The site on this Sulfolobaceae ChsH2 rubredoxin-like zinc ribbon domain-containing protein poses a problem of mixed chemistry. Leucine, methionine and tyrosine lie among lysines and glutamates, so an antibody Fv must cover nonpolar surface while leaving charged groups paired or solvated.

Target sequence: MNLNEIIQTYYEYFNKEKLPYIKCTNCGHVFYYPRAICPKCLSKKLLIMESKGEGEIYSETKFVNEKGQVTIVGLIKLEEGFMIYANILTNRLEDVSMNKKVKVKFKEVIKEQKFPFFTTIS

Starting Fv: VH: EVQLVESGAEVKKPGSSVKVSCKASGGFLTNSYISWVRQAPGQGLEWMGRINLISLATRYAQKFQGRVTITADESTSTAYMELSSLRSEDTAVYYCARRELTPDGEYKDYWGQGTTVTVSS VL: QSALTQPASVSGSLGQSVTISCTGTSSDIGDERFVSWYQQHPGKAPNLMIYDTTRPSGVSNRFSGSKSGNTASLTISGLQAEDEADYYCSSSENFINWVFGGGTKLTVL

All structures and binding outcomes here are predictions, with no affinity measurements behind them. Antibody residues are labelled heavy or light, and numbering is sequential along each chain. Each design is compared with the parent sequence, meaning the best one so far.

## Design 1

Four light-chain swaps come together: D31S, E32M, R33Y and E93R. Light E32 forms a salt bridge with target K44, light E93 hydrogen-bonds to the target M1 backbone, and the other two graze target K45. The design ranks far lower. It has no reliable docking geometry, though removing three acidic groups may be costly beside a lysine-rich surface.

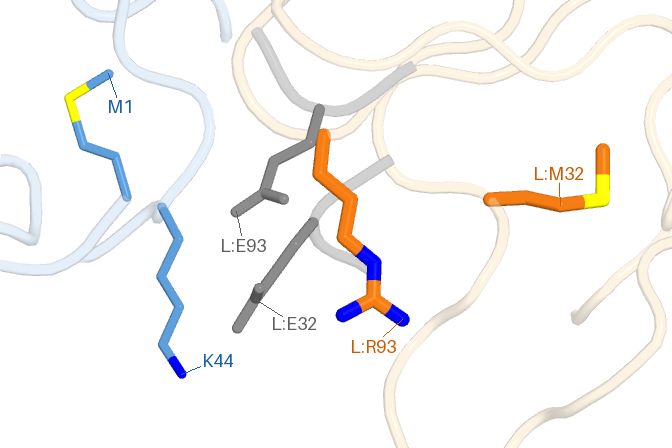
Light E93R and E32M are overlaid on the parent pose near target M1 and K44, with old side chains gray, new ones orange and target residues blue. These views use one predicted model apiece and draw its polar contacts as dashes; a bond that most other predictions lack is treated as absent in the text.

## Design 2

Heavy I54F and S55N alter CDR-H2, where the isoleucine rests against target Y13, K16 and K18 and the serine meets target E12. A large predicted loss follows. The new contacts are uncertain, but a phenyl ring may fit poorly in the isoleucine's space.

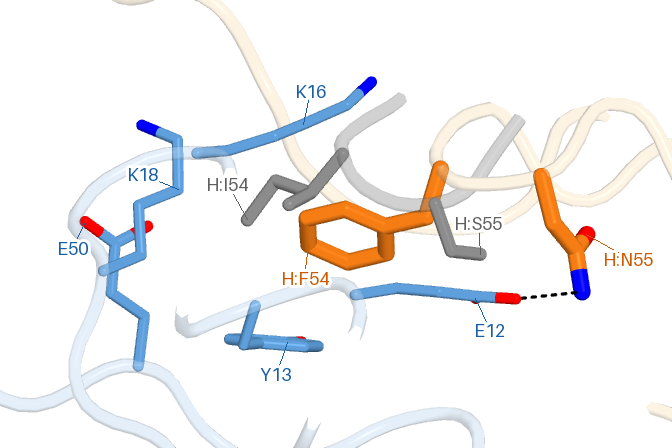
Heavy I54F and S55N appear with target E12, Y13, K16, K18 and E50.

## Design 3

Heavy T30N and P103G join light D31F and N94D. Heavy T30 shares a backbone hydrogen bond with target E50, while heavy P103 has no consistent partner. Light D31 skims target K45, and light N94 contacts target L46 and L47, hydrogen-bonding to the former's backbone.

The modelled interface improves, and all four swaps enter the parent sequence. Heavy N30 keeps the backbone bond and adds packing against target M49. Heavy G103 just reaches target K23, and neighbouring heavy T102 gains a backbone hydrogen bond to that lysine, perhaps because glycine frees the loop. Light F31 remains peripheral, while light D94 loses the hydrogen bond and only brushes the leucines. No swap can be credited alone, and the net gain may hide a local cost.

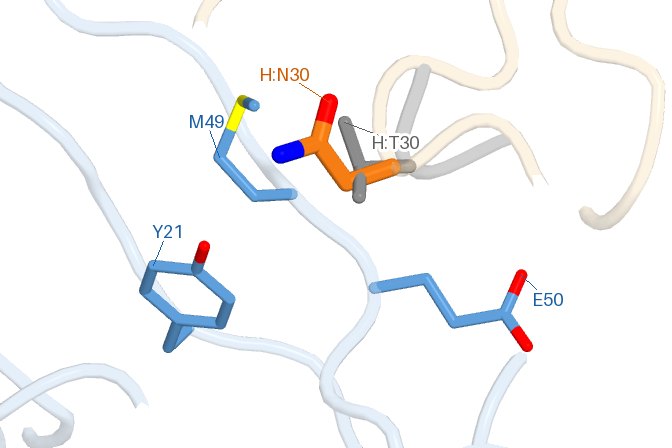
Heavy T30N is shown beside target Y21, M49 and E50.

## Design 4

The swaps are heavy S55G and R59K. The serine lies against target E12, while the arginine, initially paired with target E5, now has no stable contact. The modelled interface deteriorates sharply, leaving no dependable pose. Glycine might loosen CDR-H2, but the contacts do not settle the cause.

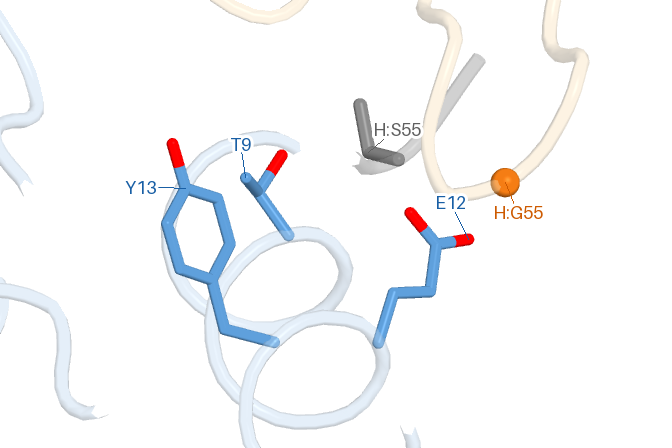
Heavy S55G appears with target T9, E12 and Y13.

## Design 5

Heavy Y33F removes the hydroxyl from a CDR-H1 ring lying against target L47, and light R33K changes a residue that grazes target K45. This design ranks much lower and cannot be placed reliably. The parent's contacts do not explain so large an effect from conservative swaps.

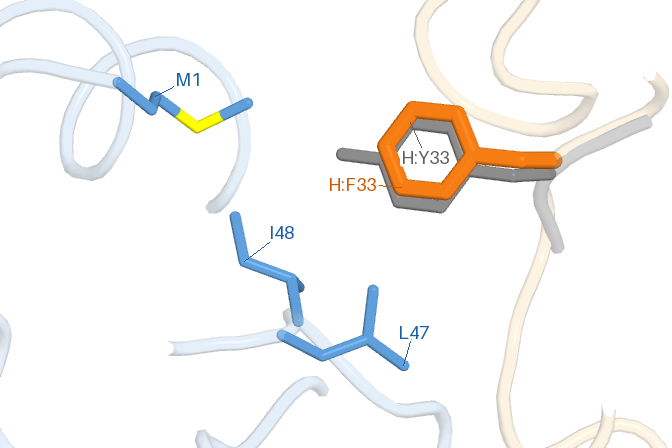
Heavy Y33F is overlaid on the parent pose near target M1, L47 and I48.

## Design 6

Light F34H replaces a CDR-L1 ring that contacts target T25 and K45. Light D94N restores the starting residue in CDR-L3, where aspartate only brushes target L46 and L47.

The predicted gain is large, and both swaps join the parent sequence. Light H34 stays against target T25 and adds a hydrogen bond to it. Light N94 hydrogen-bonds to target T25 and the L46 backbone while nestling against K45 and L46, and light I96 gains contact with target L47. Hydrogen bonding is a plausible reason: histidine and asparagine offer side-chain donors that phenylalanine and charged aspartate lack. Their separate contributions are unresolved.

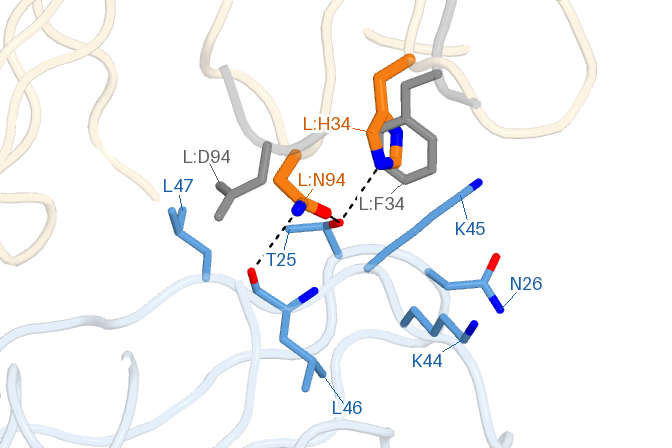
Light D94N and F34H are shown with target T25, N26 and K44 through L47.

## Design 7

Heavy F28Q and L101Q put amides at two nonpolar positions. The CDR-H1 phenylalanine covers target E50, S51 and K52, and the CDR-H3 leucine meets target K23, L47 and M49. The result is a large predicted loss with an uncertain pose. Glutamine probably covers these surfaces less well, including the hydrocarbon stems of the lysines.

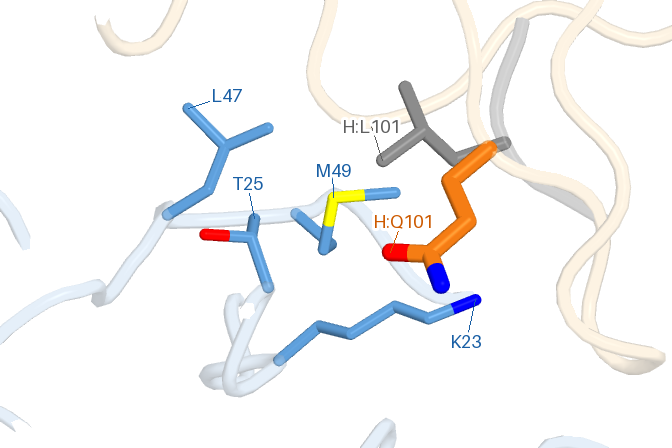
Heavy L101Q is overlaid on the parent pose beside target K23, T25, L47 and M49.

## Design 8

Heavy F28E replaces the ring over target E50 through K52, and heavy S32V changes a marginal contact with target Y13 and E50. The design falls far below the parent sequence. No clear pose emerges, but glutamate could both sacrifice ring packing and repel target E50.

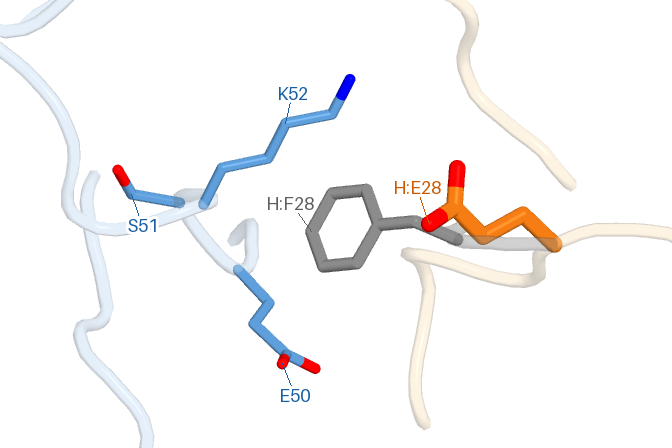
Heavy F28E appears beside target E50, S51 and K52.

## Design 9

Heavy N31F accompanies light N94D. Heavy N31 skims target L47 and M49, whereas light N94 hydrogen-bonds to target T25 and L46. The modelled interface deteriorates greatly and its geometry becomes unclear. Losing the light-chain amide donor is a likely contributor, consistent with the weak aspartate contacts in Design 3.

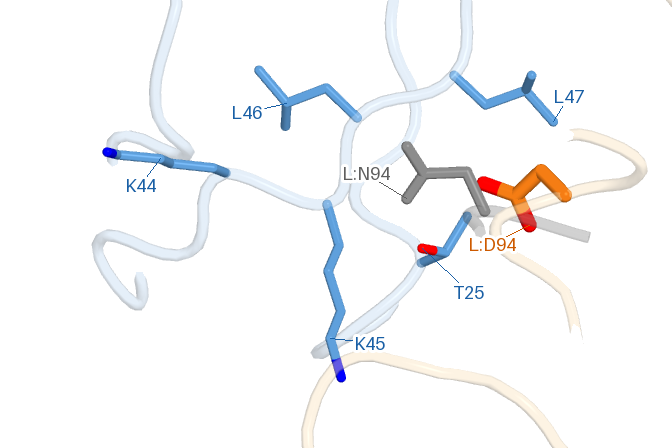
Light N94D is overlaid on the parent pose near target T25 and K44 through L47.

## Design 10

Heavy N31V and N52D replace two asparagines, the first at the fringe of target L47 and M49, the second hydrogen-bonded to target Y13. The pair ranks far lower, without a trustworthy pose. A charge held against the tyrosine may be harder to accommodate than a neutral amide.

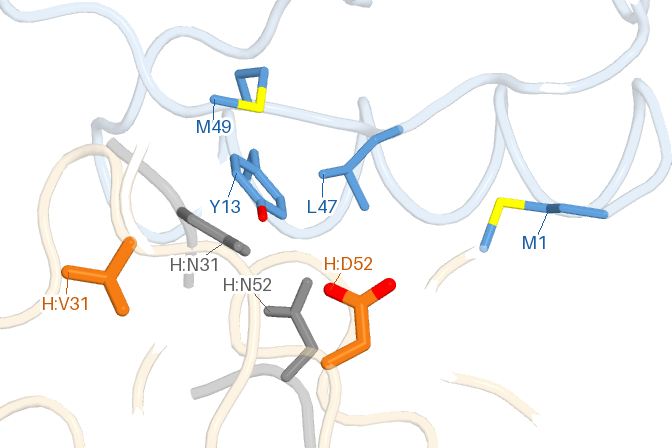
Heavy N52D and N31V are overlaid on the parent pose with target M1, Y13, L47 and M49.

## Design 11

Heavy S32M lengthens a residue that grazes target Y13 and E50. Heavy I54Q replaces one that sits among target Y13, K16, K18 and E50 and makes a backbone hydrogen bond to K16. The predicted loss is severe, and new contacts cannot be assigned. Crowding by methionine or weaker packing by glutamine could be responsible.

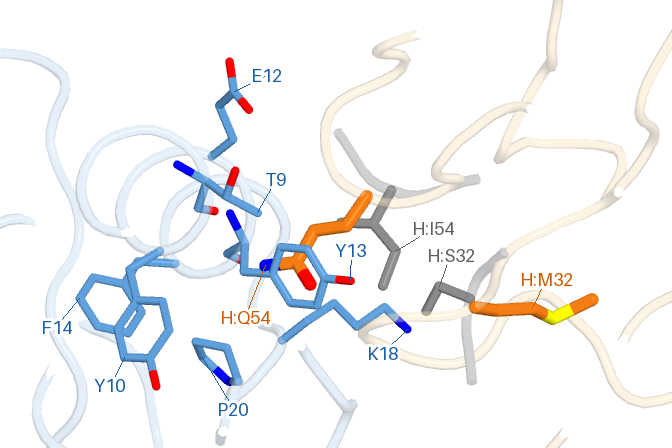
Heavy I54Q and S32M are overlaid on the parent pose near target residues including E12, Y13 and K18.

## Design 12

Heavy I54Y and light N94D change the isoleucine beside target Y13 and the amide bonded to target T25 and L46. The design ranks much lower and its placement is unresolved. The missing donor may again matter, so the tyrosine's bulk cannot take sole blame.

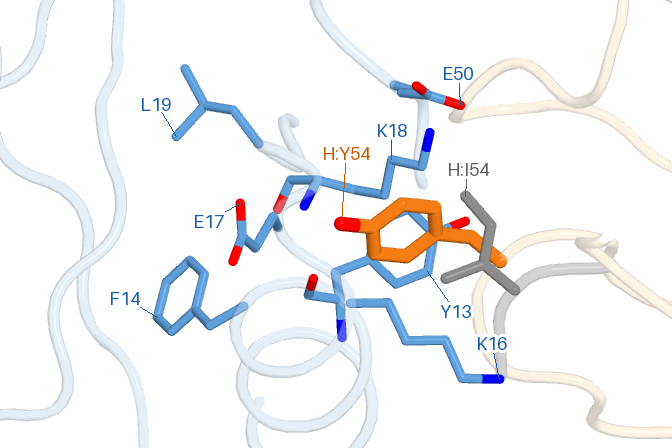
Heavy I54Y is overlaid on the parent pose near target residues including Y13, K16, K18 and E50.

## Design 13

Heavy I54K and light N94Y alter the same positions, which contact target K16 and K18 and target T25 and L46, respectively. The modelled interface deteriorates markedly. Although the pose is uncertain, the new lysine could repel the target's lysines, and tyrosine is unlikely to reproduce the compact amide's bonds.

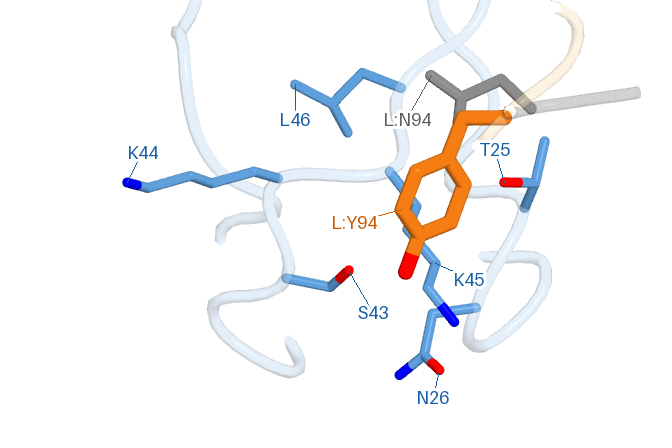
Light N94Y is overlaid on the parent pose beside target T25, N26 and S43 through L46.

## Design 14

Heavy F28N, I54K and L101V change side chains resting against target K52, Y13 and M49, respectively, while light N94I replaces a hydrogen-bond partner of target T25. A large predicted loss results, with no reliable placement. Packing and polar bonding probably suffer together.

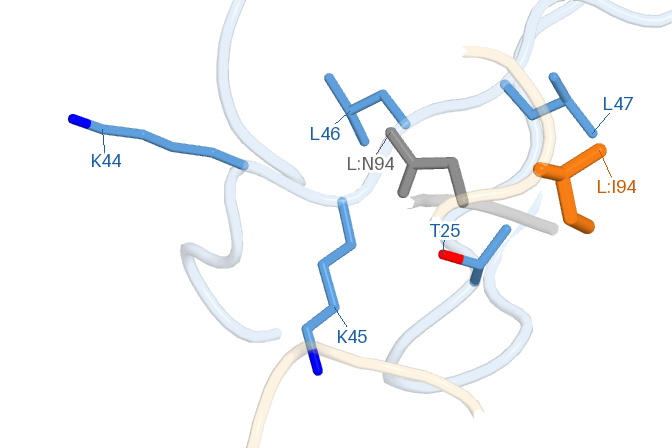
Light N94I is overlaid on the parent pose with target T25 and K44 through L47.

## Design 15

Heavy N31W enlarges a residue at the edge of target L47 and M49, and light H34L replaces the histidine bonded to target T25. This combination ranks far lower. Its contacts are undetermined, but leucine cannot make that side-chain hydrogen bond, and tryptophan may crowd the target strand.

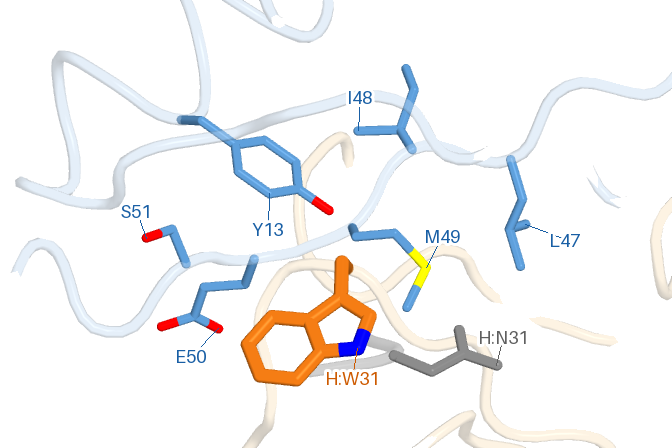
Heavy N31W is overlaid on the parent pose near target Y13 and L47 through S51.

## Design 16

Heavy N52E changes the amide bonded to target Y13, while light E32S shortens a residue that now only brushes target K45. The predicted loss is large and the pose unclear. As in Design 10, an acid beside the tyrosine may be unsuitable, though neither design isolates it.

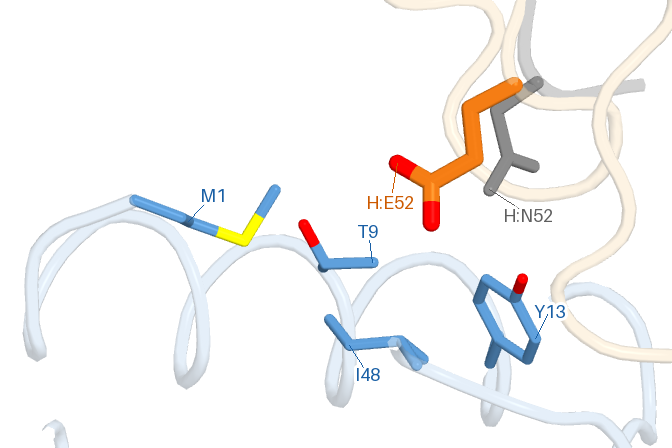
Heavy N52E is overlaid on the parent pose beside target M1, T9, Y13 and I48.

## Design 17

Heavy L29V, Y33W and L101F come with light F31L. Heavy L29 grazes target E50, heavy Y33 and L101 both contact target L47, and light F31 now makes a backbone hydrogen bond to target K45. The modelled interface deteriorates steeply, giving no dependable geometry. Two larger side chains may overfill the space around target L47.

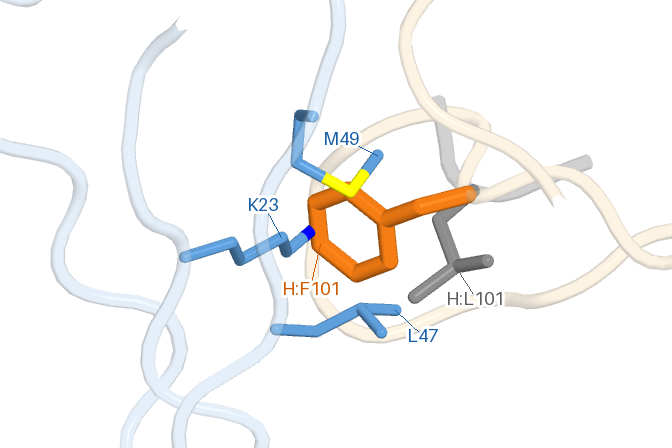
Heavy L101F is overlaid on the parent pose with target K23, L47 and M49.

## What the predictions favor

Design 6 is the best overall and ranks far higher than the start. It carries heavy T30N and P103G with light D31F and F34H, and has the original asparagine at light position 94.

Final Fv: VH: EVQLVESGAEVKKPGSSVKVSCKASGGFLNNSYISWVRQAPGQGLEWMGRINLISLATRYAQKFQGRVTITADESTSTAYMELSSLRSEDTAVYYCARRELTGDGEYKDYWGQGTTVTVSS VL: QSALTQPASVSGSLGQSVTISCTGTSSDIGFERHVSWYQQHPGKAPNLMIYDTTRPSGVSNRFSGSKSGNTASLTISGLQAEDEADYYCSSSENFINWVFGGGTKLTVL

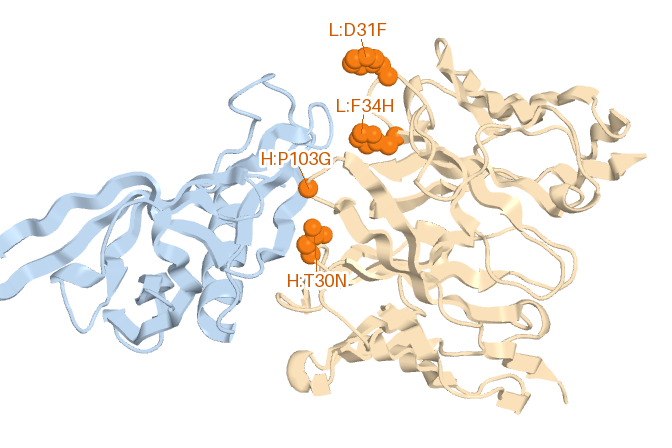
The whole final complex shows the target in pale blue and the binder in pale orange, with side chains that differ from the start as orange spheres.

The predictions favor well-fitted nonpolar contacts: an aromatic heavy F28 over target E50 through K52, aliphatic heavy I54 beside target Y13, and heavy Y33, heavy L101 and light I96 around target L47. They also favor neutral hydrogen-bonding side chains, with heavy N52 at target Y13 and light H34 and N94 at target T25. Backbone hydrogen bonds link heavy N30, heavy T102 and light F31 to target E50, K23 and K45, respectively, and heavy framework E74 pairs with target K18.

The rankings argue against polar replacements at heavy 28, 54 and 101, larger side chains at heavy 31, 32, 54 and 101, acids at heavy 52, and loss of the donors at light 34 and 94. Because every design combines swaps, these position-by-position preferences remain inferences.